Nanobody variants against a Lactobacillus DUF3850 domain-containing protein

The target is a DUF3850 domain-containing protein from Lactobacillus.

Target sequence: MEKKTRKVLEKPRGVHILKIQPEYFRAQAEGKKNFEIRKNDRNFNVGDELWLREYDPKAEAYTENSLVVKVTYITSYMQQKDYVVLGTKLEAFVCSRCHDECEPEETTKLSNGEYICDFCKFILKEDEQ

Starting nanobody, numbered sequentially rather than by an antibody scheme: EVQLVESGGGLVQPGGSLRLSCAASGFTIRNYLMGWFRQAPGQEREFVALIVGGGRIADYSDSARGRFTISRDNAKNTVYLQMNSLKPEDTGVYFCAALDYSHDPLPENYEYWGQGTQVTVSS

Structure prediction before any mutation:
Amino acid sequence: MEKKTRKVLEKPRGVHILKIQPEYFRAQAEGKKNFEIRKNDRNFNVGDELWLREYDPKAEAYTENSLVVKVTYITSYMQQKDYVVLGTKLEAFVCSRCHDECEPEETTKLSNGEYICDFCKFILKEDEQ
Amino acid sequence: EVQLVESGGGLVQPGGSLRLSCAASGFTIRNYLMGWFRQAPGQEREFVALIVGGGRIADYSDSARGRFTISRDNAKNTVYLQMNSLKPEDTGVYFCAALDYSHDPLPENYEYWGQGTQVTVSS
């Protein structure tokens, strides 16, 4: 049976905080991945946002990188019990230095793997005398 | 001498509204995840709401979603919780807290806590 595919009109949008491993973070950040497969332990709805915090399991620590995706579609079709596929659209990065939310087109990935906003990029360039 | 001071609590009828404030001193809230928690007598402290430094990203408990709105004014170094459609179940002490970005948003990881402000919703 196809599952709920419809937007819930009255419910306010929520934000869900989730860990994401570096490979999958990079895929979301680069636009190659536009979905998440997760246990539906949060009662996800279309229109919700996922704050995906990059977590390095080798270092057992969060990096300073994170991004926000919007849930655009939900299906449990052919999933294991309690799992859903969330269609996602990249909405923003959270700057690793100033922690402001920034538009993807105003975000730069540094060679060290950090994602920073235009303002922090300007400051960094100014310090490179 | 970090300090978080909550205010705006009080007695309100069911269906009423309150706006809580949390004024911070000794640090800048922009660099922290800021949250609200609440605790009823005999209960564990429970998550209510959380807001990221830029103010666009916020999360809520299921009981708060749709009724409560967290916001921040980084210039005033203050976090707010607008509580609408209050219910007797919302009664408790409300705490403001600050979380370093390197940690999970669990109560034990919050670095700074306020003393709390009492909210009572009479039925």

All structures and outcomes here are computed predictions, and real binding may differ.

The first candidate carries Tyr101Thr in CDR3, and its affinity is estimated to be far lower than that of the parent, the best design so far. The parent's Tyr101 lies against target Trp51 and His99, and its backbone hydrogen-bonds to target Arg53. With threonine there is no reliable pose, which suggests that a short side chain cannot replace the ring.

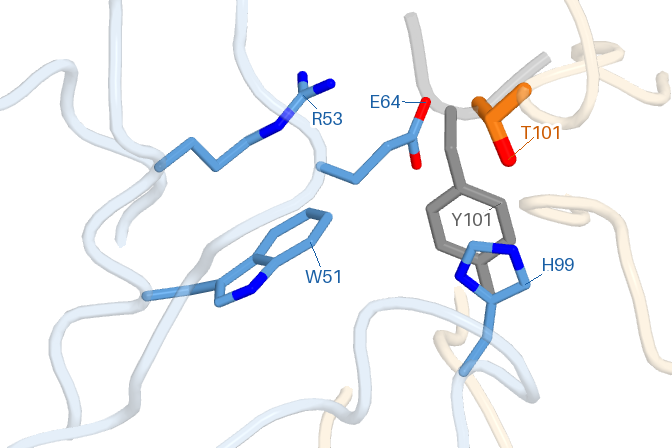
Tyr101Thr overlaid on the parent's pose, with the old side chain gray, the new one orange, and target Trp51, Arg53, Glu64 and His99 blue. Only one of the repeated predictions is pictured each time, with dashes for its possible hydrogen bonds; some don't hold up in repeat predictions, and the text doesn't count them.

Compared with the parent, the binder carrying Val52Asn/Asp104Glu shows essentially no change in predicted affinity. In CDR2, Asn52 rests on target Trp51 as valine does. In CDR3, Glu104 keeps the salt bridge to target Lys19 and the packing on target Tyr62, but drops the hydrogen bond to that tyrosine. A new backbone bond between binder Ser102 and target Tyr62 may offset this and some lost CDR2 packing. Neither mutation is kept.

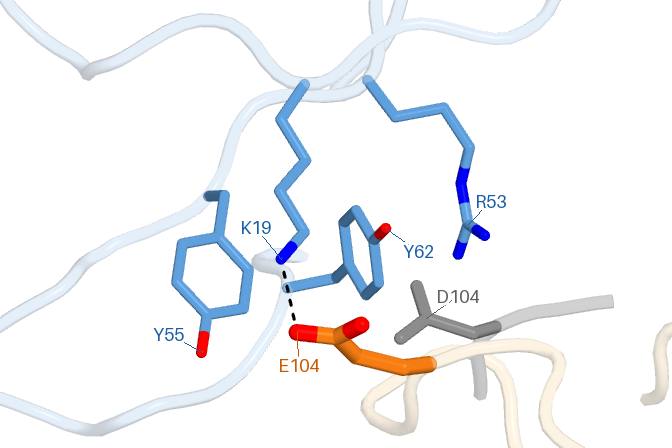
Asp104Glu with target Lys19, Arg53, Tyr55 and Tyr62.

The prediction for Val52Asp/Asp59Phe, both in CDR2, is a large reduction in affinity. In the parent, Val52 contacts target Trp51 and Asp59 contacts target Val15, whereas the candidate cannot be placed with confidence. A charge against the tryptophan or a bulky ring at position 59 could be responsible, but the pair does not separate them.

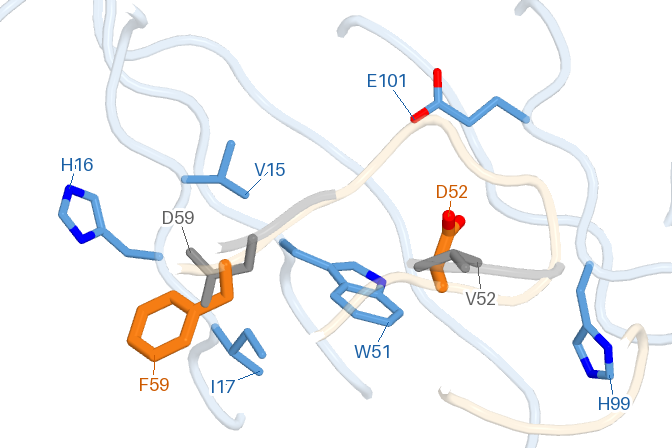
Val52Asp/Asp59Phe with target Val15, Ile17, Trp51 and their neighbors.

If the binder takes on Ala58Arg/His103Glu, its engagement with the target is expected to be enhanced. CDR2 position 58 only grazes target Val15 before and after, and CDR3 position 103 keeps its backbone hydrogen bond to target Arg53. Binder Asp104 even loses its salt bridge to target Lys19, so the contacts do not explain the gain. This candidate becomes the parent.

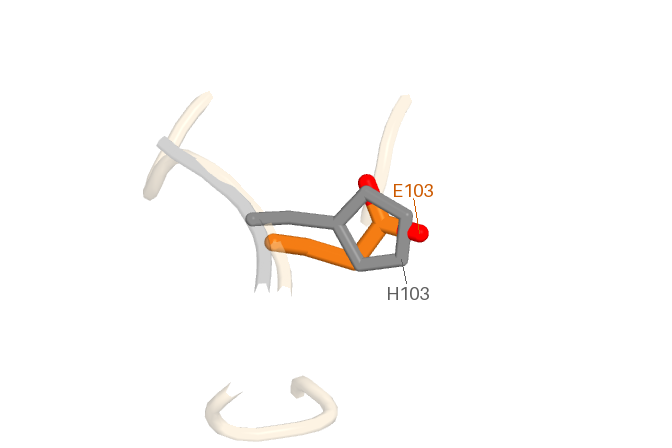
His103Glu, with no target residue near enough to be drawn.

In modelled binding, Ser102Leu makes the binder superior to the parent. The CDR3 serine only brushes target Arg53, Tyr62 and Glu64, while leucine settles against Glu64, plausibly using the nonpolar stretch of that side chain. Elsewhere, binder Asn31 meets target His99, and binder Gly54 and Arg58 form backbone-to-backbone hydrogen bonds with target His99 and Val15, respectively. The benefit may therefore be spread over several loops. Leu102 is carried forward.

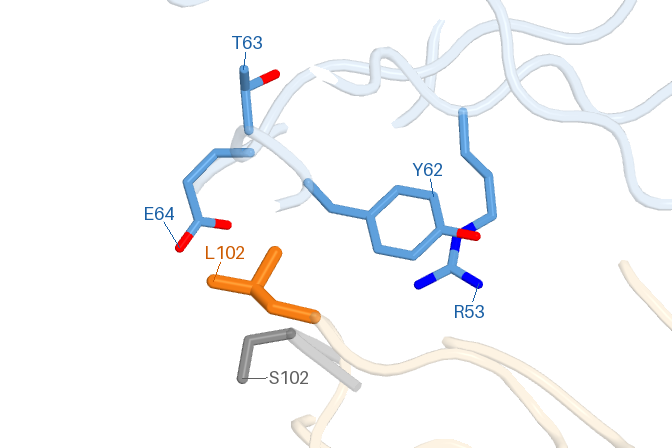
Ser102Leu with target Arg53, Tyr62, Thr63 and Glu64.

The Tyr101Leu candidate's affinity is estimated to be lower than the parent's. Leucine preserves the backbone bond to target Arg53 and the contact with target His99, but gives up the packing on target Trp51 and a hydrogen bond to target Ser66. Taken with the threonine result, this suggests that the site needs the reach and flat face of a ring, which leucine only partly supplies. Tyr101 stays.

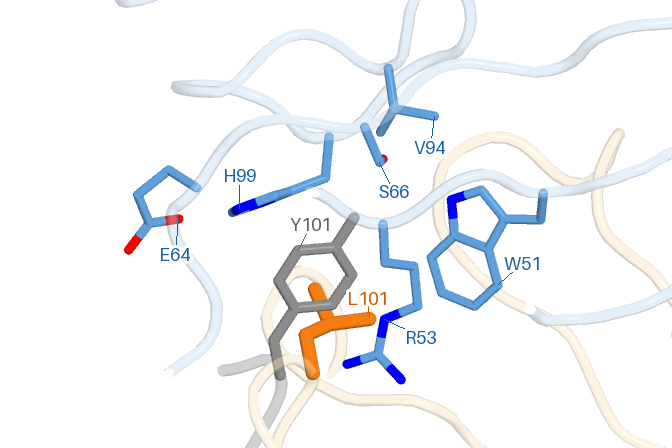
Tyr101Leu with target Trp51, Arg53, Ser66, His99 and their neighbors.

Relative to the parent, the binder carrying Leu33Trp in CDR1 shows a large loss of predicted affinity. Leucine contacts target Trp51, and tryptophan reaches target Ile17 and Arg53 as well. However, binder Arg30 loses its salt bridge to target Asp100, and binder Arg58 loses its backbone bond to target Val15. The larger ring may gain local contact by pushing the rest of the interface out of place. Leu33 is retained.

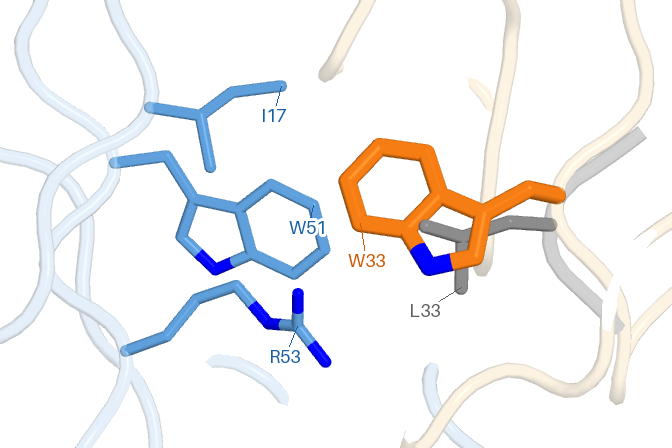
Leu33Trp with target Ile17, Trp51 and Arg53.

Pro105Gly, in CDR3, is computed to be strongly affinity-reducing. The proline makes only glancing contact with target Ile17 and Arg53, yet the glycine candidate has no dependable pose. Proline restricts the backbone and glycine frees it, so Pro105 probably serves to hold the loop in shape. The parent is unchanged.

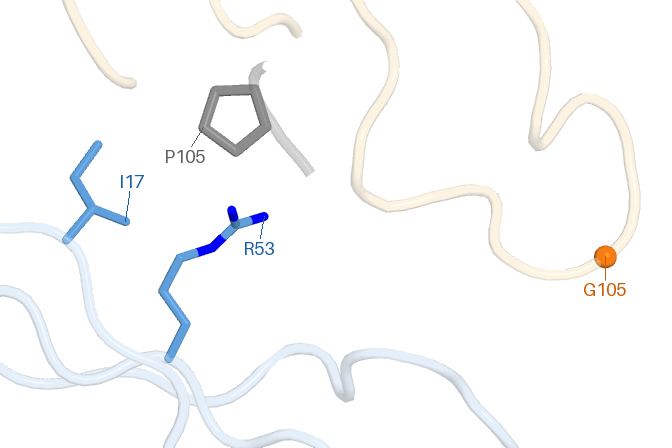
Pro105Gly overlaid on the parent's pose, with target Ile17 and Arg53.

With Leu50Val/Asp59Arg in CDR2, engagement with the target is expected to be severely impaired. In the parent, both residues lightly touch target Ile17, and Asp59 also skims target Gly14 and Val15. The candidate yields no trustworthy complex, and such faint contacts do not account for that. Either the shorter side chain at 50 or the longer, oppositely charged one at 59 could disturb the fit. Both mutations are dropped.

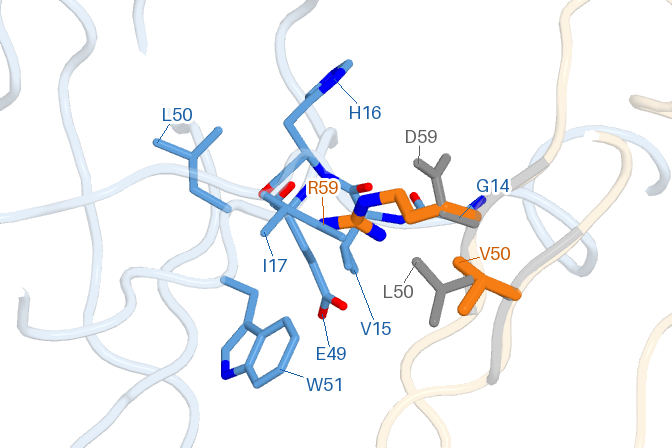
Leu50Val/Asp59Arg overlaid on the parent's pose, with target Gly14, Val15, Ile17, Trp51 and their neighbors.

For binding the target, Arg56Ser is predicted to make the binder better than the parent. The CDR2 arginine lies against target Glu101, whereas serine scarcely reaches target Arg6 and Asp100. Binder Asp59 now packs against target Ile17, and the binder's framework Tyr60 against target Arg13 and Gly14. In exchange, binder Arg30 loses its salt bridge to target Asp100, and binder Asn31 and Gly54 lose their packing and backbone bond with target His99. A small side chain may let the binder settle toward the target loop around Arg13. This candidate becomes the parent.

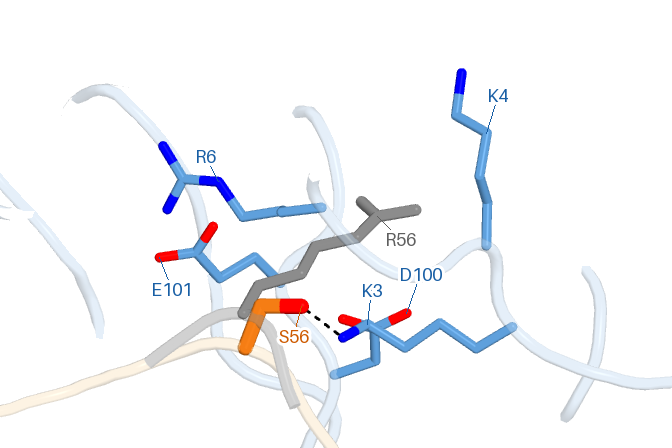
Arg56Ser with target Lys3, Lys4, Arg6, Asp100 and Glu101.

The affinity of the Glu103Met candidate is estimated to fall below the parent's. The backbone hydrogen bond from this CDR3 position to target Arg53 disappears, and methionine has only marginal contact with target Arg53 and Tyr62. Histidine and glutamate both support that bond, so a polar side chain may help the loop sit where it can form. Glu103 stays.

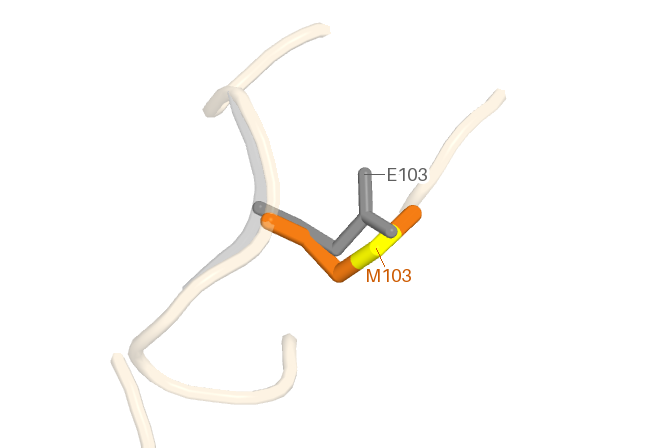
Glu103Met, with no target residue within drawing range.

Against the same parent, the binder carrying Glu103Pro shows a large loss of computed affinity. No convincing pose emerges, so the fate of the bond to target Arg53 cannot be read. Since this position binds through its main chain, proline's ring may impose a geometry that CDR3 cannot accommodate. The mutation is not kept.

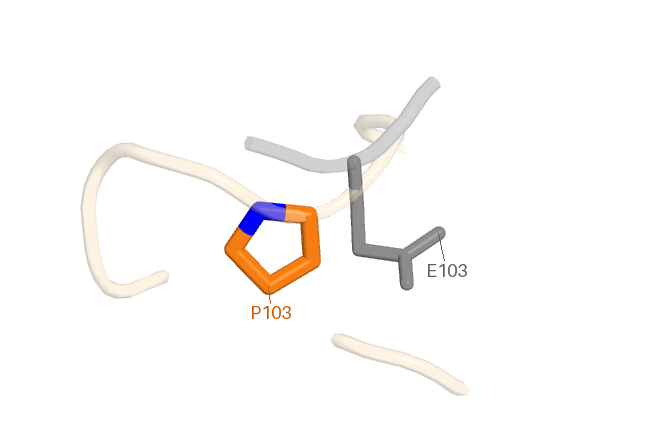
Glu103Pro, with no target residue close enough to appear.

The prediction for Ser56Arg/Tyr101Phe is reduced affinity. Arg56 forms salt bridges with target Glu49 and Glu91, and both packs against and hydrogen-bonds to target Glu101. Phe101 keeps the tyrosine's contacts and adds target Val94. CDR1 gains contacts with target Cys98, His99 and Asp100, but binder Ile57 and Arg58 lose their hold on target Val15, as does binder Asp59 on target Ile17. This partly reverses the shift seen with Arg56Ser and so points to the arginine, though phenylalanine is not tested alone. The parent stands.

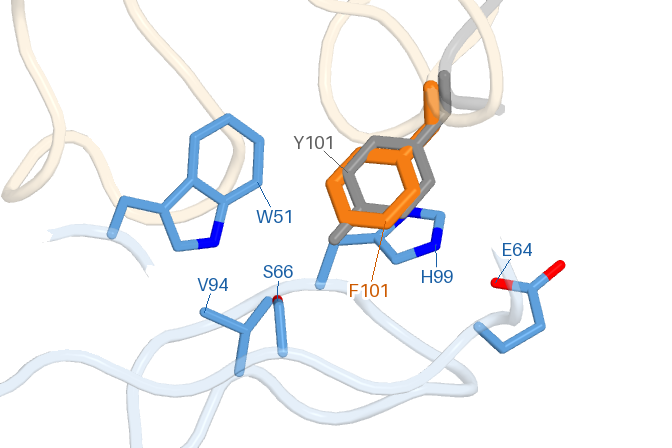
Tyr101Phe with target Trp51, Glu64, Ser66, Val94 and His99.

If the binder takes on Gly54Ser/Ile57Phe in CDR2, its engagement is expected to be greatly impaired. The parent's Gly54 sits at the fringe of target Cys98, His99 and Asp100, while Ile57 nestles among target Val15, Trp51 and Glu101. The candidate's placement is too uncertain to read contacts from. Phenylalanine may overfill the isoleucine's site, or the loop may need glycine's flexibility. Neither mutation is carried forward.

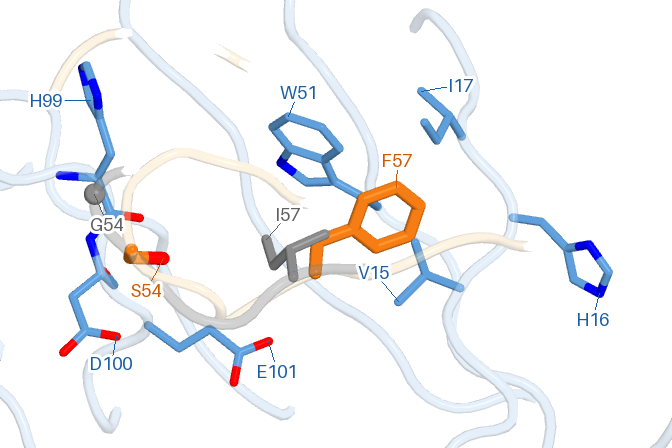
Gly54Ser/Ile57Phe overlaid on the parent's pose, with target Val15, Trp51, His99, Asp100, Glu101 and their neighbors.

In modelled binding, Ser56Lys leaves the binder inferior to the parent. Lysine packs against target Glu101, which serine does not, but binder Tyr60 loses its packing on target Arg13, and binder Arg65 loses its hydrogen bond to that residue's backbone. As with arginine, a long, positive side chain here seems to gain a local contact at the expense of others near the Arg13 loop. Ser56 stays.

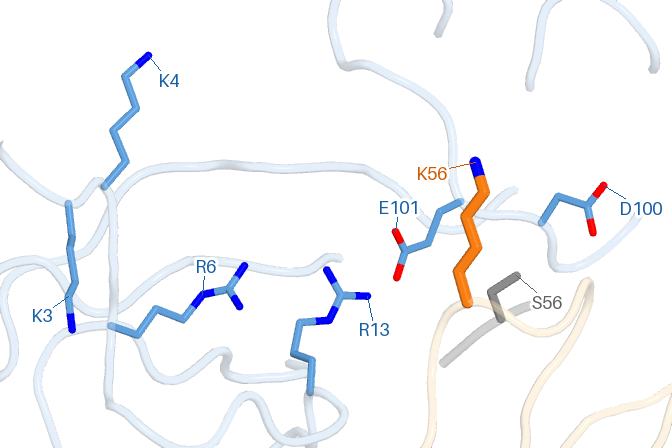
Ser56Lys with target Arg6, Arg13, Asp100, Glu101 and their neighbors.

The best design of the series carries Arg56Ser/Ala58Arg/Ser102Leu/His103Glu and is predicted to bind far better than the starting nanobody.

Its sequence: EVQLVESGGGLVQPGGSLRLSCAASGFTIRNYLMGWFRQAPGQEREFVALIVGGGSIRDYSDSARGRFTISRDNAKNTVYLQMNSLKPEDTGVYFCAALDYLEDPLPENYEYWGQGTQVTVSS

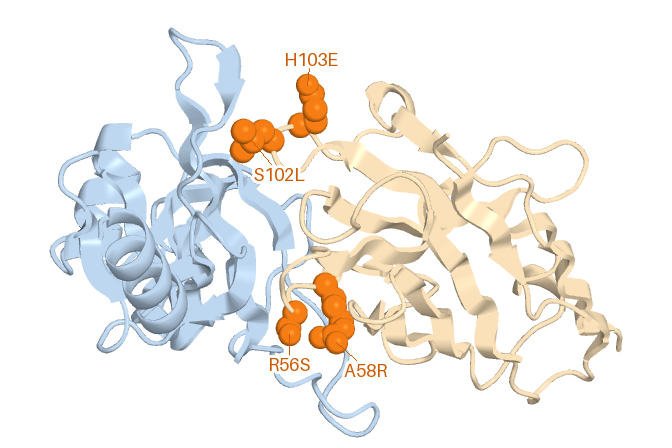
The whole final complex, with the target pale blue, the binder pale orange, and the side chains that differ from the start as orange spheres.

The predictions favor a binder that surrounds target Trp51 with Leu33, Val52, Ile57 and Tyr101. Position 101 does best with an aromatic ring that also reaches target His99, and position 33 with leucine rather than tryptophan. Position 52 appears to tolerate a small, neutral polar residue. Alongside this cluster, binder Leu50 and Asp59 cover target Ile17, the Arg58 backbone pairs with target Val15, and framework Tyr60 and Arg65 engage the target loop around Arg13. That arrangement is favored by a small serine at binder position 56.

In CDR3, the predictions favor a nonpolar Leu102 against target Glu64, a polar residue such as Glu103 whose backbone bonds to target Arg53, an acidic residue at 104 facing target Lys19 and Tyr62, and proline at 105. They disfavor smaller nonaromatic residues at 101, methionine or proline at 103, glycine at 105, and long, positive side chains at 56. Val52Asp/Asp59Phe, Leu50Val/Asp59Arg and Gly54Ser/Ile57Phe are also disfavored, though the evidence applies only to the pairs. An added local contact is best judged by what it costs the rest of the interface.